Q: How does a binder grip a surface where small hydrophobic patches lie among charges of both signs? That is the problem on this HigA-family addiction module antidote protein from Bacteroidota, paired here with a 91-residue minibinder.

Target: MALFDPAHPGELIRETLEGLREETGQKLTIAEVAEGLGTTRKTLSAIINGKQSVSPEMAIRLGTAFPNTSAEFWLKAQENYDLARVRPKVDTSHIRVFWNPAGLNFKPV

Starting binder: SQYMIVISYIEQQRFREAEEKFDEVINSMDEFELEDLLQGSRFHLEERLAYAEELGLSPEDIAVANEFLEKVRKAAEELEKALDAKEAANQ

Structure prediction before any mutation:
Amino acid sequence: MALFDPAHPGELIRETLEGLREETGQKLTIAEVAEGLGTTRKTLSAIINGKQSVSPEMAIRLGTAFPNTSAEFWLKAQENYDLARVRPKVDTSHIRVFWNPAGLNFKPV
Amino acid sequence: SQYMIVISYIEQQRFREAEEKFDEVINSMDEFELEDLLQGSRFHLEERLAYAEELGLSPEDIAVANEFLEKVRKAAEELEKALDAKEAANQ
């Protein structure tokens, strides 16, 4: 259902951690991953469960910890999620368009 | 994974089946799996309930989802208390 696309970045973090557990056999807790990221369990858990956004700082930490990703990947995921959730809620019908609709025209040569 | 089965049921608005699967697996999970399932279940239930009108949820669907959500919230609170106690003991 398009209503819930794209996934929020926390689900991507969760999938990354599940993949790590499967590939390495390590049963890391969220607290241990948070320590490795230089953050707290409560902060990482809040991001994973969608209560808190991925900040630029956290995006850099995630991109460093998971080098098949990047800070840019995580920030784009957050941006895409935010716009998908907010865009239908913002009434734009009363917003003034400051553009001249006749804009620039190409002149024939 | 068992997580994906529970979440898939929630995403399909099959809340009773999700709760039955949750109850079946919850006591066999390690700390990561449990925290992950609780947080994922809570998030997806809250999301579905927030869009109940758009999703066309029946009053029965809403009642089951809220019952399941309350179970998940209580379990998450208990886990949070246990994790806080573990962290304090390690200070």

A: It has to cover the nonpolar atoms while accommodating their charged neighbors. All structures and binding changes here come from a computational model judging predicted interfaces, not from measurement.

Q: Apply each replacement to the best design so far. What does M4K do to binding?

A: It enhances predicted binding and is kept. Met4, in binder helix 1, has no steady contact, whereas lysine grazes target Glu18, suggesting a favorable charge near that acid.

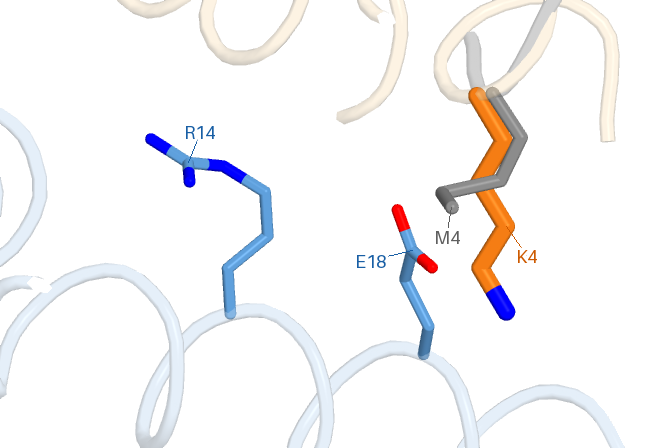
M4K near target Arg14 and Glu18, with the old side chain gray, the new one orange and target residues blue. Only one of the repeated predictions is pictured each time, with dashes for its possible hydrogen bonds; the discussion ignores those that don't recur across predictions.

Q: Does the L83R candidate hold on as well?

A: No, it is predicted to hold far less well. Leu83 in binder helix 4 rests against target Arg41; with arginine there, the binder cannot be placed reliably. Charge repulsion is a plausible cause.

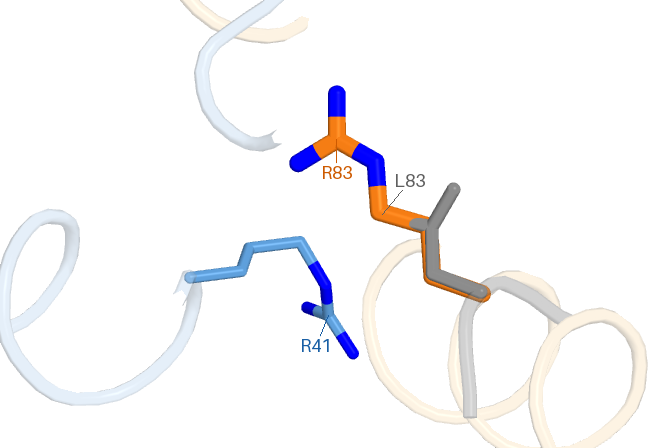
L83R beside target Arg41.

Q: Does F32L+D36L weaken the interaction?

A: No, the modelled interaction tightens, and both stay. In binder helix 3, position 32 trades broad contact with target Leu17, Glu18, Arg21, Thr29 and Ile30 for Leu28. Position 36 still touches target Arg14, losing its salt bridge but also a negative charge near Glu18. That relief may help, though neither replacement is isolated.

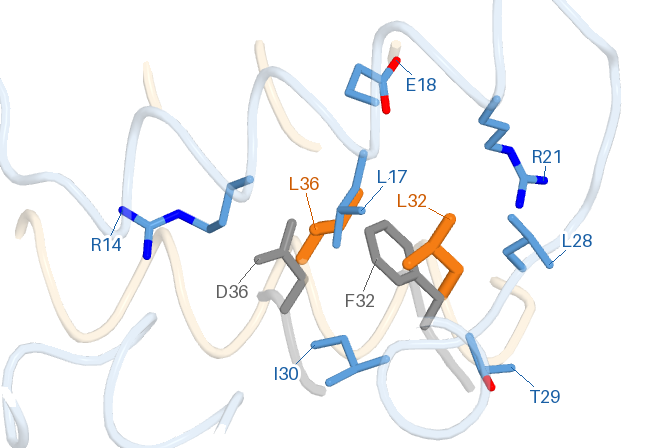
F32L+D36L with target Arg14, Glu18, Leu28 and their neighbors.

Q: What is the expected outcome of D84L?

A: Probably diminished binding. Asp84 in binder helix 4 forms salt bridges with target Arg41 and Lys42. Leucine finds no steady partner and seems ill suited to this charged patch.

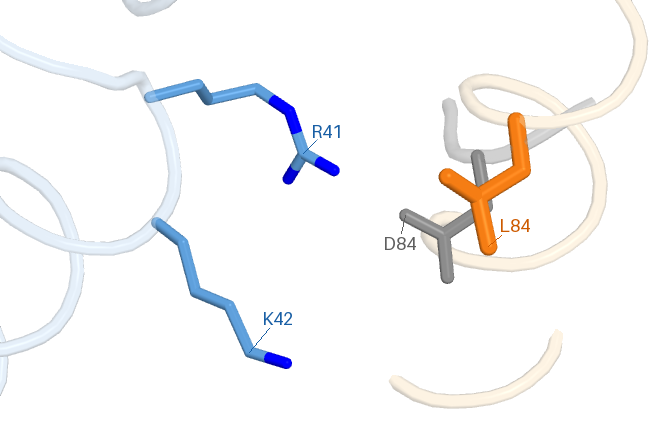
D84L with target Arg41 and Lys42.

Q: Should E46Q keep, gain or lose binding?

A: It is expected to keep about the same binding. Glu46 in binder helix 3 only brushes target Lys51, so glutamine, with no steady contact, apparently gives up little. Glutamate stays.

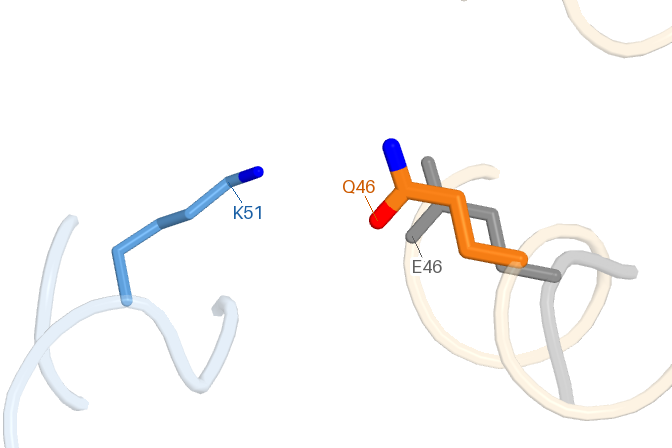
E46Q near target Lys51.

Q: Explain what E35F does.

A: It enhances computed binding and carries forward. Glu35 in binder helix 3 touches target Ile30 and hydrogen-bonds to its backbone. Phenylalanine spreads across target Ile30, Arg41, Leu44 and Ser45, probably burying more nonpolar surface, while binder Glu31 takes over the backbone bond.

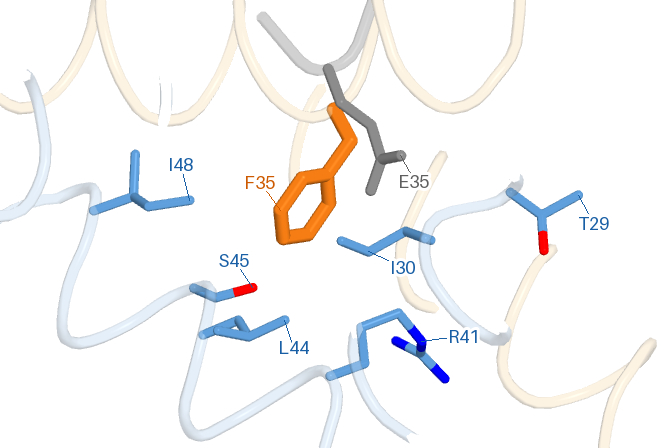
E35F with target Ile30, Arg41, Leu44 and Ser45.

Q: Does K4W+E47Y hold the target as well as before?

A: No, its predicted hold is weaker. Binder Trp4 reaches target Glu15, Glu18 and Glu22, where lysine only grazed Arg14. In helix 3, binder Tyr47 contacts target Leu3 and Phe4 but forfeits glutamate's bonds to Tyr81 and Arg85. The binder also shifts, so neither replacement can be blamed alone.

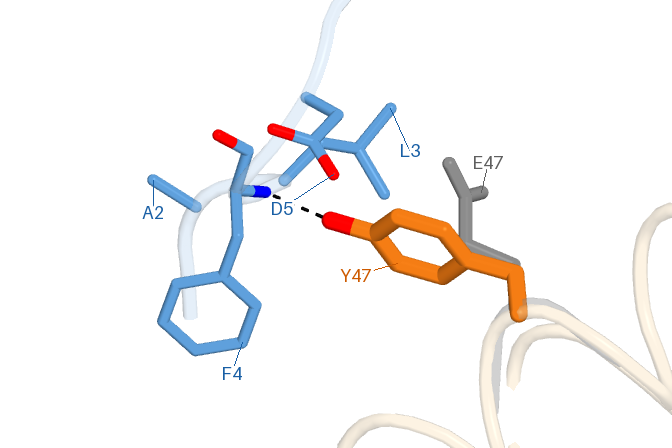
E47Y near target Leu3 and Phe4, with the old binder laid onto the new pose.

Q: Does Q39Y weaken the interaction?

A: Yes, in the model it does. Gln39 in binder helix 3 fits against target Ser45, Ile48 and Asn49, hydrogen-bonding to the last. Tyrosine keeps only Asn49 contact, without the bond, and may be too bulky.

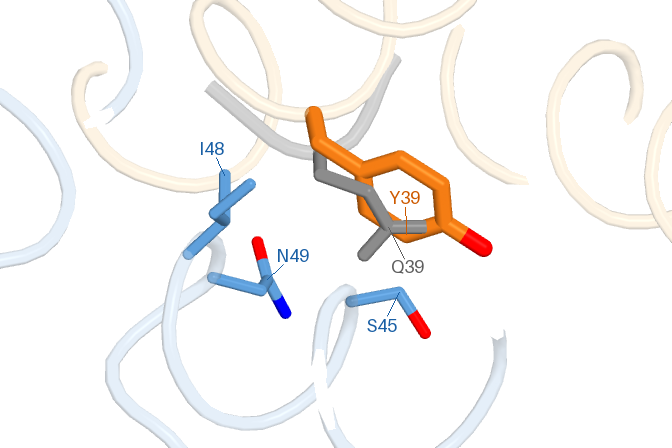
Q39Y with target Ser45, Ile48 and Asn49.

Q: What is expected of Q39S?

A: Probably improved binding, so it is adopted. Serine gives up glutamine's packing but hydrogen-bonds to both Arg14 and Asn49 of the target. A small polar group seems to suit this spot.

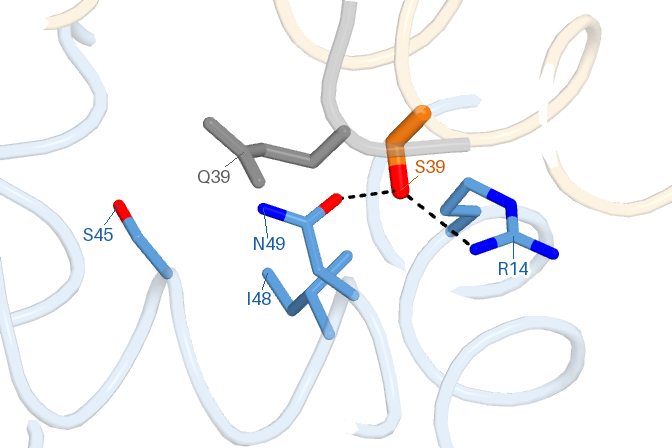
Q39S with target Arg14, Ser45, Ile48 and Asn49.

Q: Would L36V keep, gain or lose binding?

A: Predicted binding stays about level, and binder Leu36 remains. Valine preserves its contacts with target Arg14 and Leu17 and adds Glu18, suggesting either aliphatic side chain serves.

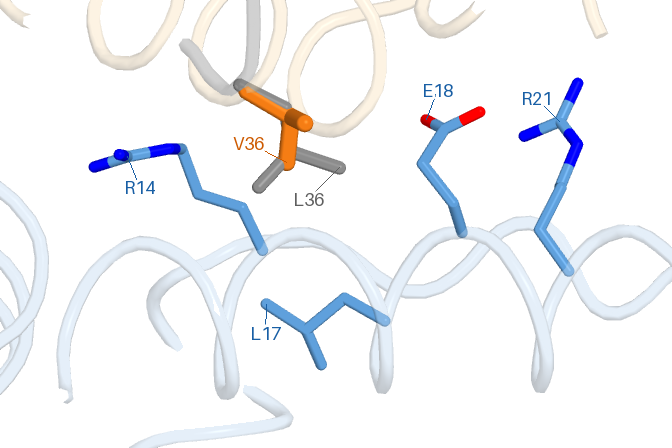
L36V with target Arg14, Leu17, Glu18 and Arg21.

Q: What does D84T do?

A: It leaves computed binding essentially unchanged and is not adopted. Threonine merely skims target Arg41 and Lys42, so aspartate's salt bridges appear dispensable. Given the leucine result, polarity may matter more than charge here.

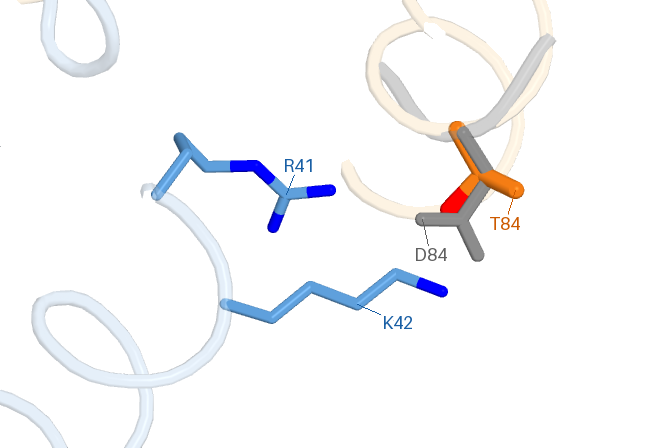
D84T with target Arg41 and Lys42.

Q: Does the K4E+F35E candidate hold on as well?

A: No, it is predicted to hold less well. Binder position 4 swaps a salt bridge with target Glu22 for like charge near Glu18 and Glu22. Binder Glu35 keeps target Ile30 and bonds to Asn49, but loses the ring's contacts with Ser45 and Ile48. Either change could contribute.

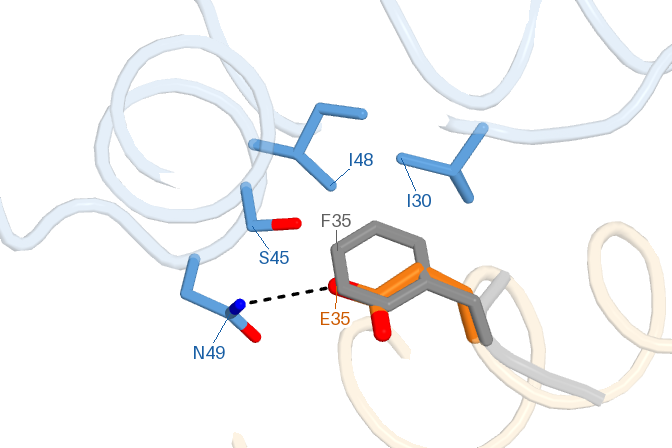
F35E with target Ile30, Ser45, Ile48 and Asn49.

Q: Does R48L weaken the interaction?

A: No, the modelled interaction is essentially unaffected. Arg48 in binder helix 3 lies against target Phe4, as does leucine, which also reaches Leu3. The charge seems unnecessary, but arginine stays.

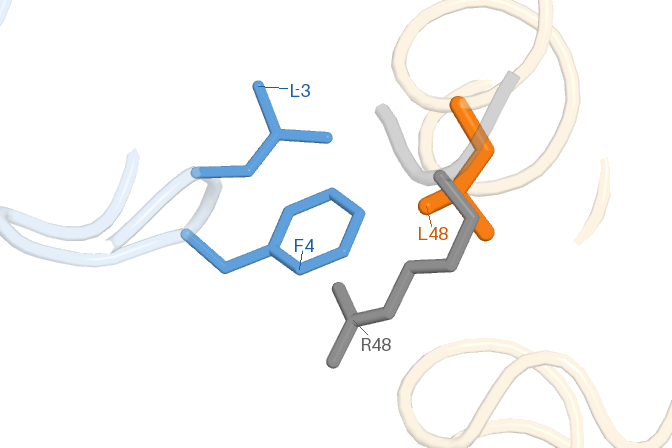
R48L with target Leu3 and Phe4.

Q: What is the expected outcome of Y3S?

A: Probably improved binding, and it is retained. In binder helix 1, Tyr3 leans on target Glu18, whereas serine hydrogen-bonds to it, plausibly a better match for a carboxylate. Binder Phe43 also gains contact with target Ala7 and Glu11, though binder Ser39 loses its bond to target Arg14.

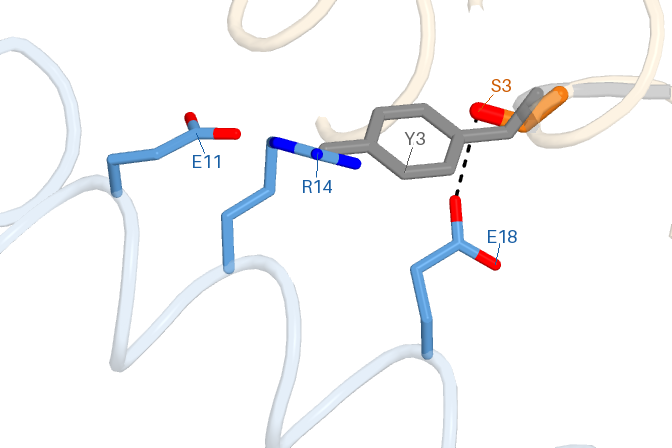
Y3S with target Glu11, Arg14 and Glu18.

Q: Is F35Y expected to keep, gain or lose binding?

A: It is predicted to lose some. Tyrosine retains the contacts with target Ile30, Ser45 and Ile48 and adds hydrogen bonds to Ser45 and Asn49, so local contacts do not explain the decline. Elsewhere, binder Phe43 loses target Ala7 and Glu11.

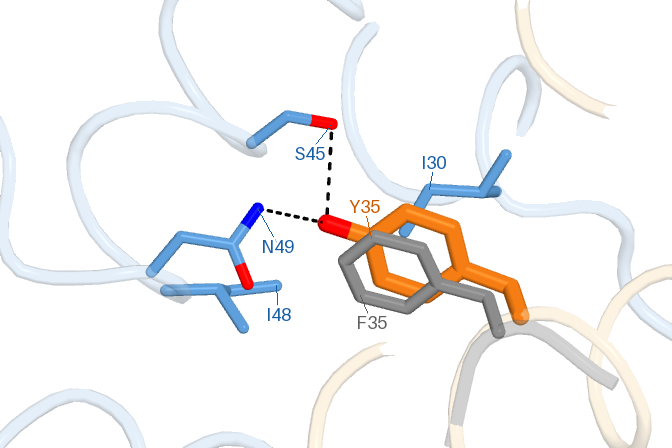
F35Y with target Ile30, Ser45, Ile48 and Asn49.

Q: Explain the effect of Y51R.

A: It impairs predicted binding. Tyr51 in binder helix 3 covers target Leu3 and Phe4 and hydrogen-bonds to Asp5. Arginine hardly reaches that aspartate, and opposite charge apparently cannot replace the ring's fit against this loop.

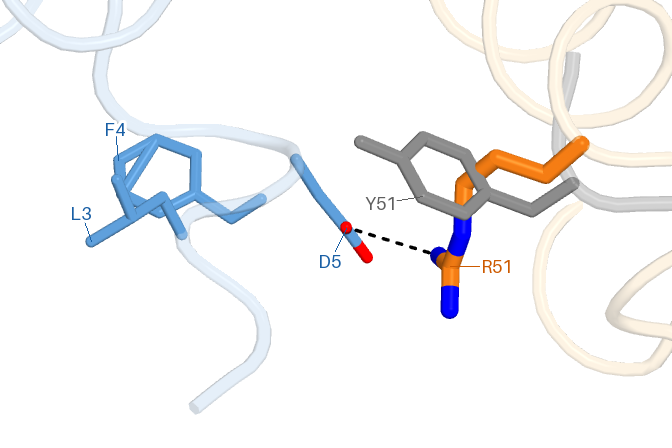
Y51R with target Leu3, Phe4 and Asp5.

Q: Does G40E hold the target as well?

A: No, its computed hold is weaker. Gly40 in binder helix 3 just meets target Glu11 and Arg14. Glutamate forms a salt bridge with target Arg14 but approaches Glu18, which loses its contacts with binder Ser3 and Leu36. Repulsion or crowding may outweigh the bridge.

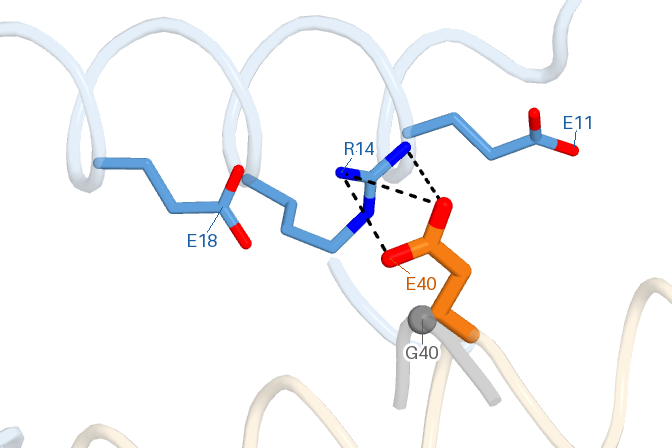
G40E with target Glu11, Arg14 and Glu18.

Q: Does E31D weaken the interaction?

A: No, it is predicted to be about the same. At this helix 3 position, both acids hydrogen-bond to the backbone of target Ile30. Aspartate also touches target Thr29 without evident benefit, so binder Glu31 remains.

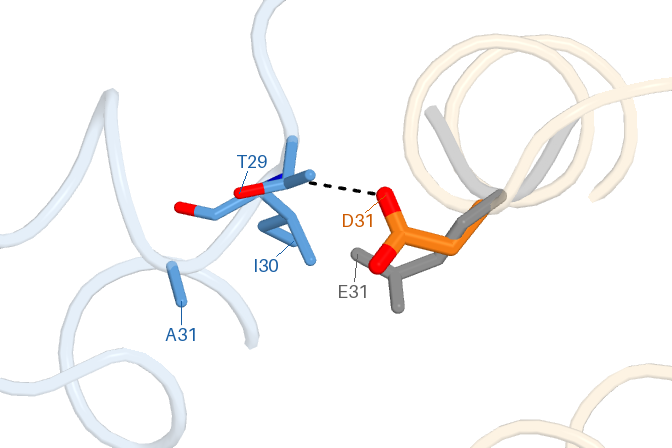
E31D with target Thr29, Ile30 and Ala31.

Q: What is expected of E80Q+L83N?

A: Probably greatly diminished binding. In binder helix 4, Glu80 pairs with target Arg41 while Leu83 presses against it. The candidate has no reliable placement, so its new contacts are unknown, as is each replacement's share of the loss.

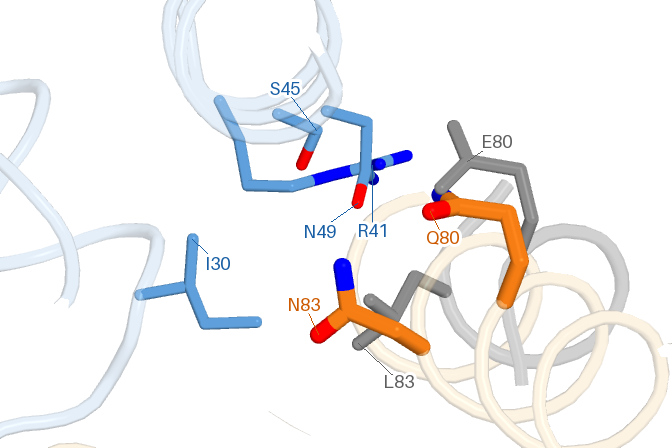
E80Q+L83N laid onto the earlier design's pose, with target Ile30, Arg41, Ser45 and Asn49.

Q: Which candidate ranks best overall?

A: The one carrying Y3S+M4K+F32L+E35F+D36L+Q39S. Its predicted binding is far better than the starting binder's, and its interface is modelled with confidence.

Its sequence: SQSKIVISYIEQQRFREAEEKFDEVINSMDELELFLLLSGSRFHLEERLAYAEELGLSPEDIAVANEFLEKVRKAAEELEKALDAKEAANQ

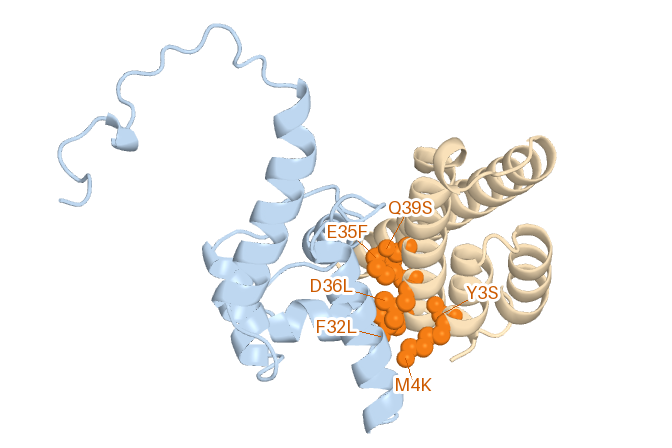
The whole final complex, with the target pale blue, the binder pale orange and side chains that differ from the start as orange spheres.

Q: What does this target want from a binder?

A: The predictions favor hydrophobic contacts along binder helix 3. Phe35 covers target Ile30 and Ile48, the leucines at 32 and 36, favored as a pair, meet target Leu28 and Leu17, and binder Tyr51 lies over target Leu3 and Phe4. Small polar side chains suit binder positions 3 and 39, and lysine at 4 complements the target's acids. In helix 4, the predictions favor keeping Glu80 and Leu83 together against target Arg41, with a polar residue at 84.

Binder positions 31, 46 and 48 tolerate the alternatives examined. The predictions disfavor tyrosine at 35 or 39, arginine at 51 or 83, leucine at 84, and acidic side chains near target Glu18, even when they form a salt bridge with its neighbor Arg14.